Student: The target is UPF0342 protein BT9727_0768 from Bacillus thuringiensis subsp. konkukian: MTKNIHDVAYELQKAIAENDDFKTLKESYAAVQADAASKNLFDEFRTMQLSLQQKMMQGQEITEEDNQQAQEVVVRIQQDAKITKLMETEQRLNVVIGDVNKIIMKPLEELYSAQQQA

The starting antibody Fv, numbered sequentially along each chain: VH: EVQLVQSGAEVKKPGESLKISCKGSGYTYVLYTLGWVRQMPGKGLEWMGDIVLNFGLATYSEKFKVQVTISADKSISTAYLQWSSLKASDTAMYYCARIFDLGFGSTLYFIDYWGQGTLVTVSS VL: DIVMTQTPLSLSVTPGQPASISCRSSQSLVDSDGNSDLHWYLQKPGQSPQLLIYKASNRFSGVPDRFSGSGSGTDFTLKISRVEAEDVGVYYCSQSLYHPFTFGQGTKVEIK

Here is the predicted structure of the unmutated complex.
């Protein structure tokens, strides 16, 4: 009996939701939101980040002033234990998601590799 | 002006250890993230991994995860690539790469500057 | 890992003529903002790589406007409107949607 690919995909979604790094990410995010100082700093960081993203996507340069302002925010981020834990956990989860994606895409990766060898 | 200066070329024998360095200077974006890219003789580019110097967080390509160690000394803006026991197959050019990194939640991630490369030759 | 496939692998161009390089990814490179996490690099002979195009179509600072990128999702193109002698080298596409960073196999551009 062939498994339904969508049913298996939903099982994967559930496994991701139950992943320890995902649970830690949710907890870390909530901890940041619950502390006024951490929340305000995180919001400042997000606002700065989105502004710089917009500049780059519009072909504008990141100026020395932009960099200096960003570094001042980052120094404060590095001293905030709640935000630091959140960032570390996101990085670990990105690795997990990347590994899952590699497994899912393996059949296509092998097909393309065989074509290059011909 | 952004510069990535790598340590000089190395000639080693199989079994020897090696640690090469990349020192960055100039303005950084939000996070100071450096990566390592291998180019074997006559071949293309291979991503080995990176490190976020701000937090000391390293991420590896699975291919290189057990072969090398990526580390950093934030106080001197320097990343390192290290082998505990070199093999002849480690003979390659190793590039340091600065990654444009706006940090948590950003969708912008690409190499904007490259070091001059460190040629590592491992032969009996 | 996301497989990046470039065509052609080698291209010989008469000076002043256009060149076109294709890059195909094994999966969509569209990120949460709706942009494609595809970048183009040039490695000139004997040199380190350098960034040309980021996020499919944005020219990096100092890159001549004869270079342009296009495409979305899985199919991308780098165009050089008029190839000059200094444009020789190996062109790589690269994705940054999922770690690890992966590169295409390269396209060598030569002058006839």
């Amino acid at each position: 009996m062939t498994k339904n690919i969508h049913d298996v995909a939903y099982e994967l979604q559930k496994a991701i939701a139950e992943n320890d790094d995902f649970k830690t990410l949710k907890e870390s995010y909530a901890a940041v939101q619950a502390d006024a100082a951490s929340k305000n700093l995180f919001d400042e960081f997000r606002t700065m980040q989105l502004s710089l993203q917009q500049k780059m996507m519009q072909g504008q340069e990141i100026t020395e002033e932009d960099n200096q302002q960003a570094q001042e925010v980052v120094v404060r981020i590095q001293q905030d234990a709640k935000i630091t834990k959140l960032m570390e956990t996101e990085q670990r989860l990105n690795v997990v998601i990347g590994d899952v994606n590699k497994i899912i895409m393996k059949p296509l990766e092998e097909l393309y590799s065989a074509q290059q060898q011909a | 002006e952004v510069q990535l200066v790598q340590s000089g070329a190395e000639v080693k024998k199989p079994g020897e250890s090696l640690k090469i360095s990349c020192k960055g200077s100039g303005y950084t974006y939000v996070l100071y993230t450096l990566g390592w890219v291998r180019q074997m003789p006559g071949k293309g580019l291979e991503w080995m991994g990176d490190i976020v110097l701000n937090f000391g967080l390293a991420t590896y390509s699975e291919k290189f995860k057990v072969q090398v160690t990526i580390s950093a000394d934030k106080s001197i803006s320097t990343a390192y690539l290290q082998w505990s026991s070199l093999k002849a197959s480690d003979t390659a050019m190793y590039y340091c790469a600065r990654i444009f990194d706006l940090g948590f939640g950003s969708t912008l991630y690409f190499i904007d500057y490259w070091g001059q490369g460190t040629l590592v030759t491992v032969s009996s | 890992d996301i497989v990046m496939t470039q065509t052609p692998l080698s291209l010989s161009v008469t000076p002043g003529q256009p060149a076109s390089i294709s890059c195909r990814s094994s999966q969509s490179l569209v990120d949460s903002d709706g942009n494609s996490d595809l970048h183009w690099y040039l490695q000139k002979p004997g040199q380190s790589p350098q960034l040309l195009i980021y996020k499919a179509s944005n020219r990096f600072s100092g890159v001549p406007d004869r270079f342009s990128g296009s495409g979305s999702g899985t199919d991308f193109t780098l165009k050089i409107s008029r190839v000059e002698a200094e444009d020789v080298g190996v062109y790589y596409c690269s994705q940054s949607l999922y770690h690890p960073f992966t590169f295409g196999q390269g396209t060598k551009v030569e002058i006839k």

Tutor: All structures and effects on binding here are computed predictions, not laboratory measurements.

Student: With H: and L: marking heavy and light chains, and target residues unprefixed, what does L:Tyr98Gln/L:His99Asp do?

Tutor: The tyrosine rests against Asn101; the histidine has no steady contact. Predicted affinity rises sharply, making this the working design. L:Gln98 meets Lys102, and L:Asp99 forms a salt bridge with it. The pose also shifts, so charge pairing may not explain the gain.

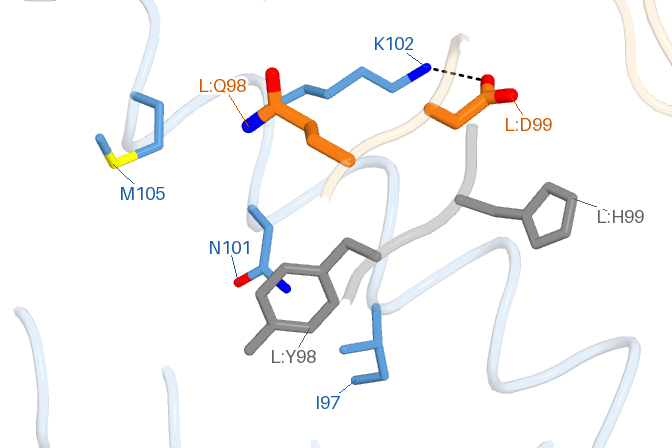
L:Tyr98Gln/L:His99Asp near Asn101 and Lys102, with old side chains gray, new ones orange and target residues blue. Only one of the repeated predictions is pictured each time, with dashes for its possible hydrogen bonds; some don't hold up in repeat predictions, and the text doesn't count them.

Student: And H:Phe100Leu?

Tutor: The ring lies against Met56. The ranking hardly moves, so the working design stays. Leucine also reaches Met56, suggesting that aromaticity is unnecessary here.

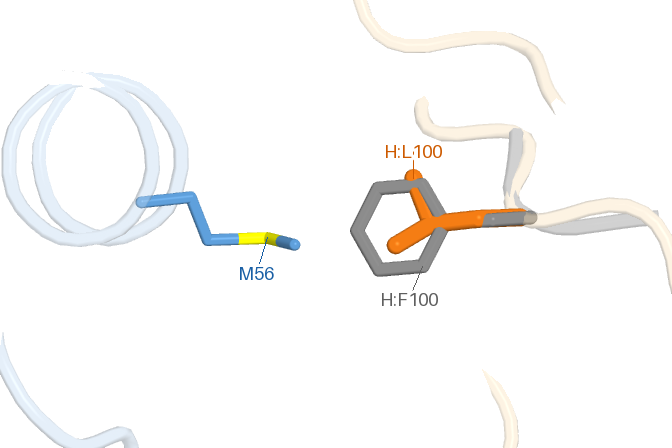
H:Phe100Leu beside Met56.

Student: What about L:Ser96Thr?

Tutor: Serine has no stable target contact. Predicted affinity holds level, and the substitution is left out. Threonine finds no partner either.

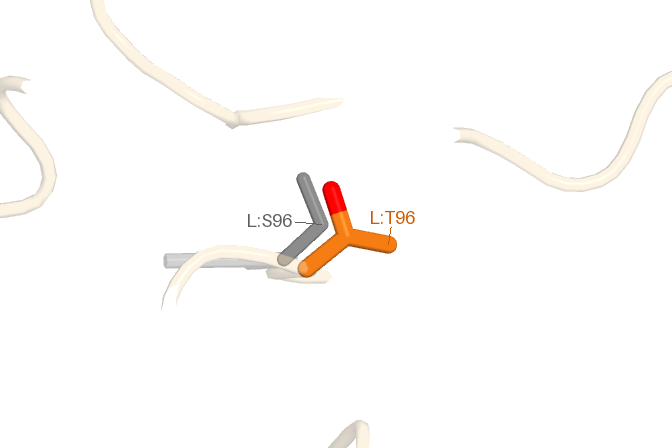
L:Ser96Thr, with no target residue close enough to draw.

Student: How does L:Tyr54Ser fare?

Tutor: This framework tyrosine presses on Met56 and hydrogen-bonds to its backbone. The design ranks far lower. Serine only grazes Met57 and the pose shifts, probably because it is too short to replace either interaction.

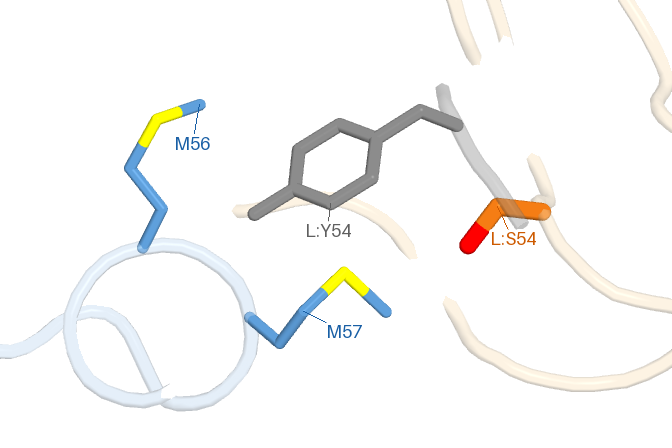
L:Tyr54Ser near Met56 and Met57.

Student: What happens with H:Leu102Phe?

Tutor: Leucine touches Gln49 and Gln53, its backbone hydrogen-bonding to Gln49. Predicted affinity falls. Phenylalanine keeps those contacts and adds Leu52, but others slip, including H:Phe104 against Glu90. The larger ring may displace its neighbors.

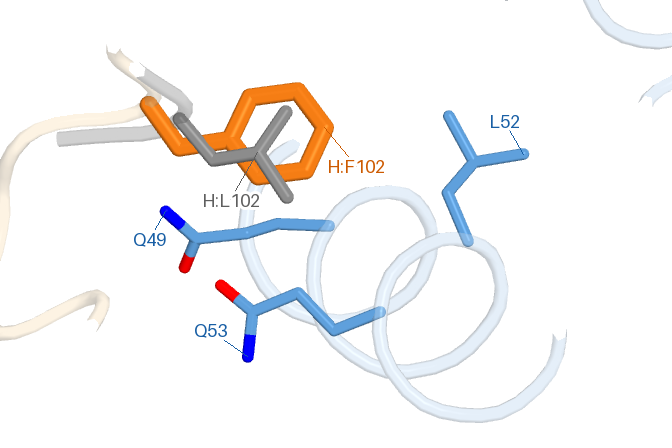
H:Leu102Phe among Gln49, Leu52 and Gln53.

Student: And L:Asn35Thr/L:Ser96Thr?

Tutor: Only the asparagine makes steady contact, at Met57. The design ranks about the same and is not adopted. L:Thr35 preserves that contact, so another small polar residue apparently suffices.

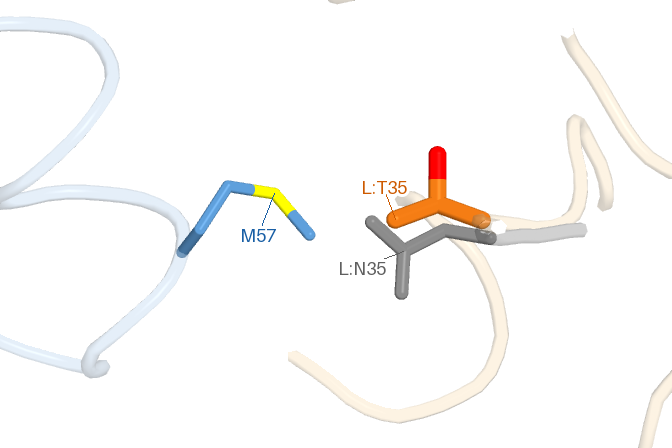
L:Asn35Thr beside Met57.

Student: What does H:Val30Leu do?

Tutor: Valine sits against Phe45, Ile77 and Met87. Expected binding is essentially unchanged, so valine stays. Leucine covers the same hydrophobic patch, which seems to accept either size.

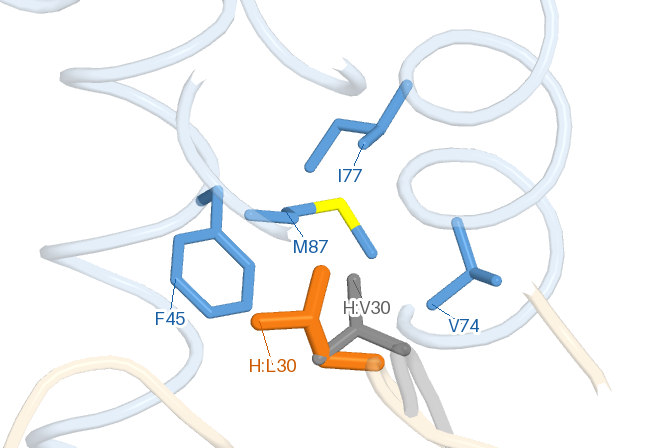
H:Val30Leu with Phe45, Ile77 and Met87.

Student: How about H:Thr28Tyr/H:Tyr29Phe/H:Leu108Phe/L:Asn58Phe?

Tutor: H:Thr28 makes a backbone hydrogen bond to Gln71, and H:Leu108 contacts Gln53, Met56 and Met57; the others only brush the target. This is expected to be a weaker binder. H:Tyr28 keeps the bond, H:Phe29 reaches Leu52 and L:Phe58 meets Met57, but H:Phe108 loses Gln53, while L:Asn35 and L:Lys55 lose Met57. Crowding around the methionines is possible, though no substitution is isolated.

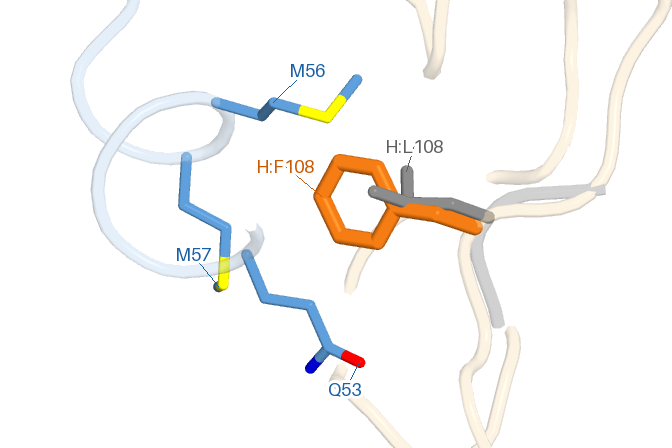
H:Leu108Phe near Gln53, Met56 and Met57.

Student: And H:Thr59Phe/H:Gly103Ser/L:Gln27Ile/L:Asn58Phe?

Tutor: The glycine backbone hydrogen-bonds to Gln49; the rest make only faint contacts. By the model, this design is less likely to bind. H:Ser103 retains the bond, H:Phe59 meets Val95, L:Ile27 reaches Met105, Leu108 and Glu109, and L:Phe58 covers Met57 through Gly59. Hydrogen bonds lost elsewhere, to Gln71 and Glu90, may outweigh that packing.

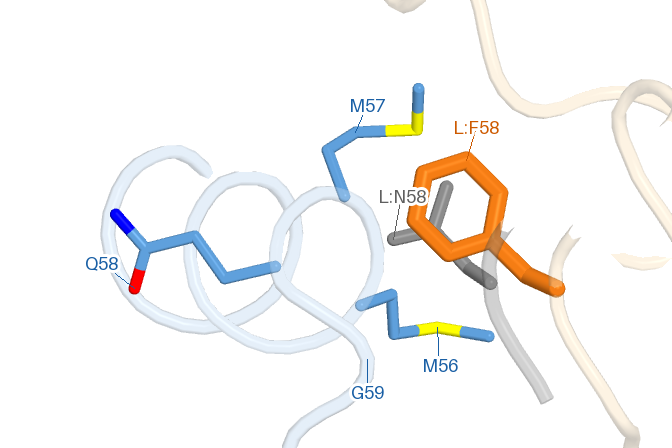
L:Asn58Phe beside Met56 through Gly59.

Student: What about H:Thr33Val/H:Ile99Val/H:Phe100Leu/H:Asp112Glu?

Tutor: Only H:Phe100 steadily touches the target, at Met56. This ranks slightly higher and becomes the working design. Leucine keeps Met56 and the others gain no steady partner, so the contacts leave the improvement unexplained.

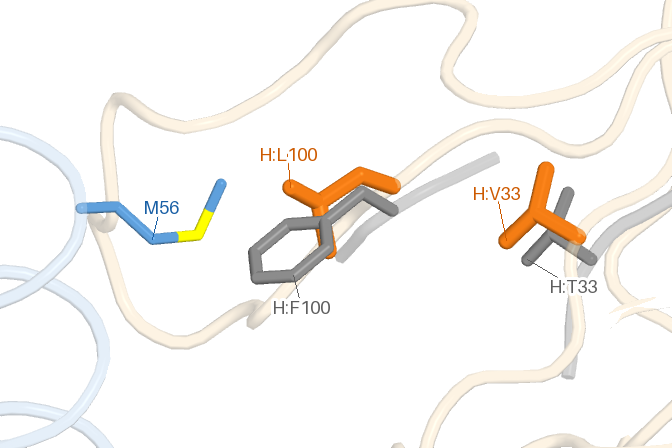
H:Phe100Leu and H:Thr33Val, shown with Met56.

Student: What comes of H:Leu31Tyr/L:Asn35Ser/L:Gln98Tyr/L:Asp99Tyr?

Tutor: H:Leu31 leans on Gln91; in this working design, the light-chain residues only skim Met57 and the Lys102 region. Predicted affinity barely changes, and nothing is carried forward. H:Tyr31 hydrogen-bonds to Glu90 and the Met87 backbone, and L:Tyr98 meets Asn101. The new bonds may merely repay the cost of shedding water.

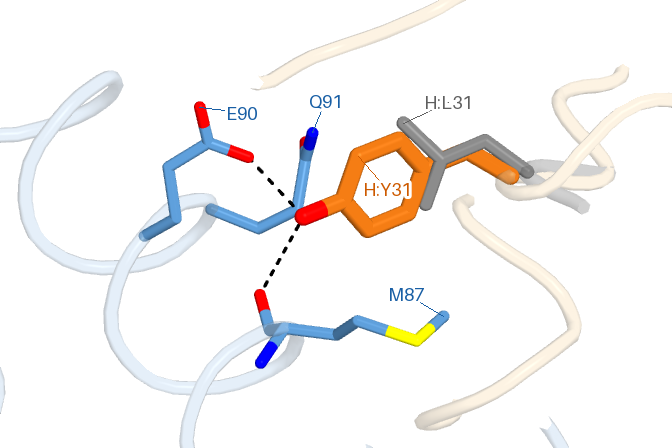
H:Leu31Tyr with Met87, Glu90 and Gln91.

Student: And L:Asn58Ile?

Tutor: Asparagine lightly brushes Met56 and Met57. Predicted affinity rises slightly, giving a new working design. Isoleucine settles against Met57, plausibly because its nonpolar surface suits methionine.

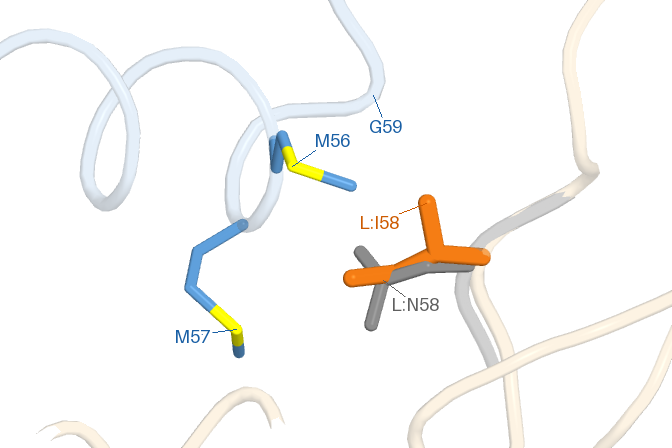
L:Asn58Ile near Met56, Met57 and Gly59.

Student: How does H:Phe55His/H:Glu112Ile/L:Gln27Arg/L:Ile58Val compare?

Tutor: H:Phe55 lies across Thr84, Met87 and Glu88, and L:Ile58 touches Met57; the other contacts are marginal. A much weaker binder is expected. H:His55 leaves Thr84 and hydrogen-bonds to Gln91, L:Val58 loosens from Met57, and H:Val30 loses Ile77 and Met87. Poorer hydrophobic packing is a likely cause, though the substitutions cannot be judged separately.

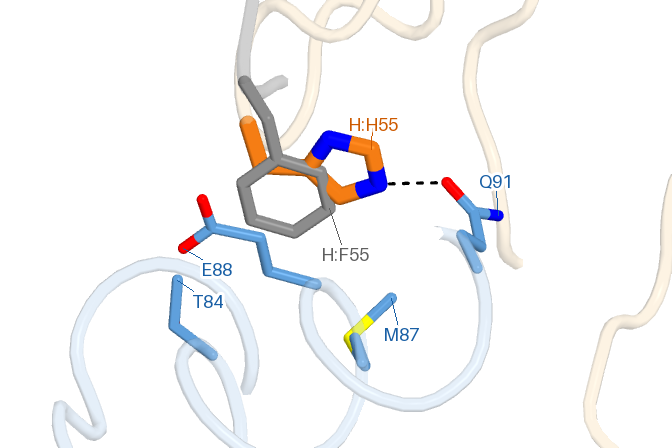
H:Phe55His with Thr84, Met87, Glu88 and Gln91.

Student: What about H:Val30Gly/H:Asp101Tyr/H:Phe104Trp/H:Phe110Val?

Tutor: H:Val30 covers its hydrophobic patch, and H:Phe104 nestles among Phe42, Phe45, Leu86, Met87 and Glu90; the others graze Gln91 and Met56. Predicted affinity falls steeply. H:Gly30 loses the patch, and H:Trp104 lies against Glu90 and Asn94 instead of the hydrophobic cluster. Tryptophan may be too large there, but any of the substitutions could contribute.

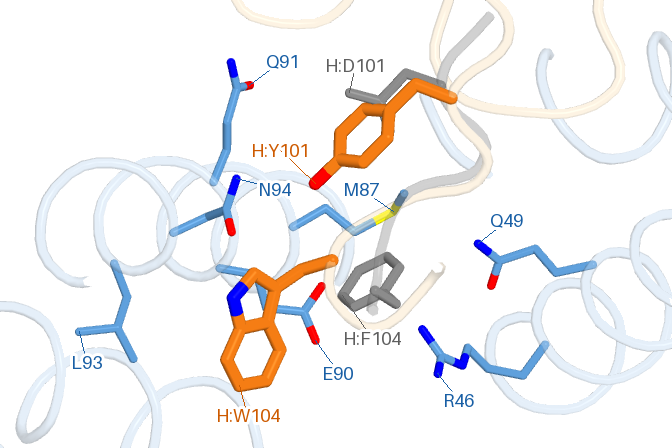
H:Phe104Trp and H:Asp101Tyr near Arg46, Met87, Glu90 and Asn94.

Student: And H:Leu108Ile/H:Glu112Tyr/L:Tyr54Asp/L:Ile58His?

Tutor: All sit around Met56 and Met57, the glutamate only loosely. The model finds this design far less likely to bind. H:Ile108 trades Gln53 and Met57 for Leu52, L:Asp54 loses the hydrogen bond to Met56, and L:His58 leaves Met57. Removing L:Tyr54 probably contributes, given the earlier result with serine.

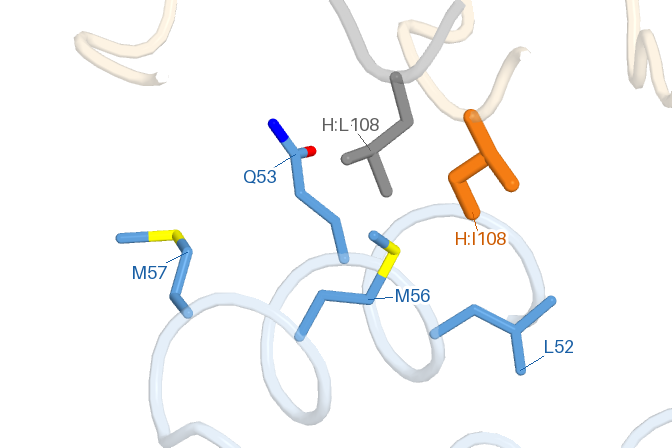
H:Leu108Ile with Leu52, Gln53, Met56 and Met57.

Student: What does H:Leu53Ile/L:Ser96Thr/L:Gln98Tyr/L:Asp99His do?

Tutor: The first two lack steady contacts; L:Gln98 touches Lys102, and L:Asp99 now makes a backbone hydrogen bond to it. The ranking is about level, so the working design stands. The restored tyrosine and histidine largely release Lys102, suggesting that those contacts are dispensable in this background.

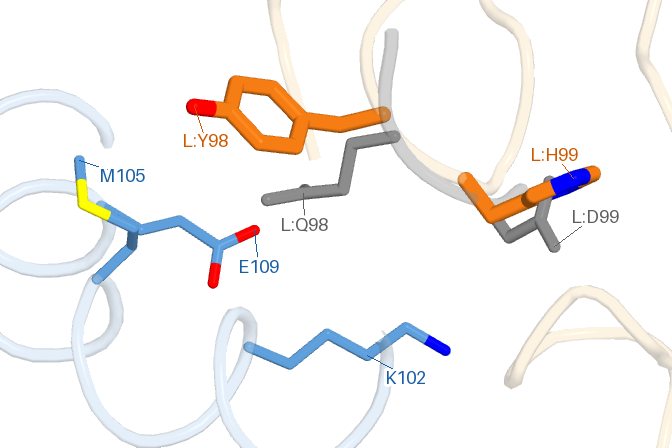
L:Gln98Tyr/L:Asp99His near Lys102, Met105 and Glu109.

Student: Which design is best overall?

Tutor: The one carrying H:Thr33Val/H:Ile99Val/H:Phe100Leu/H:Asp112Glu and L:Asn58Ile/L:Tyr98Gln/L:His99Asp. It ranks far higher than the start, with a confidently predicted interface: VH: EVQLVQSGAEVKKPGESLKISCKGSGYTYVLYVLGWVRQMPGKGLEWMGDIVLNFGLATYSEKFKVQVTISADKSISTAYLQWSSLKASDTAMYYCARVLDLGFGSTLYFIEYWGQGTLVTVSS VL: DIVMTQTPLSLSVTPGQPASISCRSSQSLVDSDGNSDLHWYLQKPGQSPQLLIYKASIRFSGVPDRFSGSGSGTDFTLKISRVEAEDVGVYYCSQSLQDPFTFGQGTKVEIK

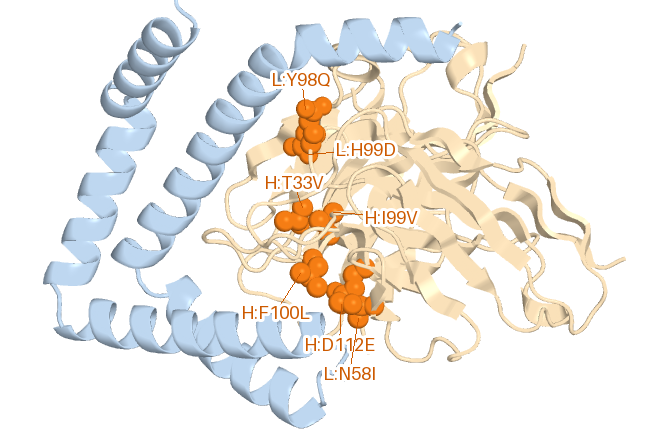
The final complex, with the target pale blue, the binder pale orange and substituted side chains as orange spheres.

Student: What does this target want from a binder?

Tutor: The predictions favor well-fitted hydrophobic side chains on two helical patches. Around Phe45 and Met87, that means H:Phe104, H:Phe55 and valine or leucine at H:30. Around Met56 and Met57, it means L:Tyr54 with its ring and hydrogen bond, H:Leu108, L:Ile58 and leucine or phenylalanine at H:100. Between them, H:Leu102 and H:Gly103 hydrogen-bond to Gln49 through their backbones.

Glutamine and aspartate at L:98 and L:99 together give the largest predicted gain, although later combinations do about as well without them. The predictions argue against shortening L:Tyr54, putting phenylalanine at H:102 or disturbing several patch residues at once, and extra contacts alone do not reliably raise the ranking.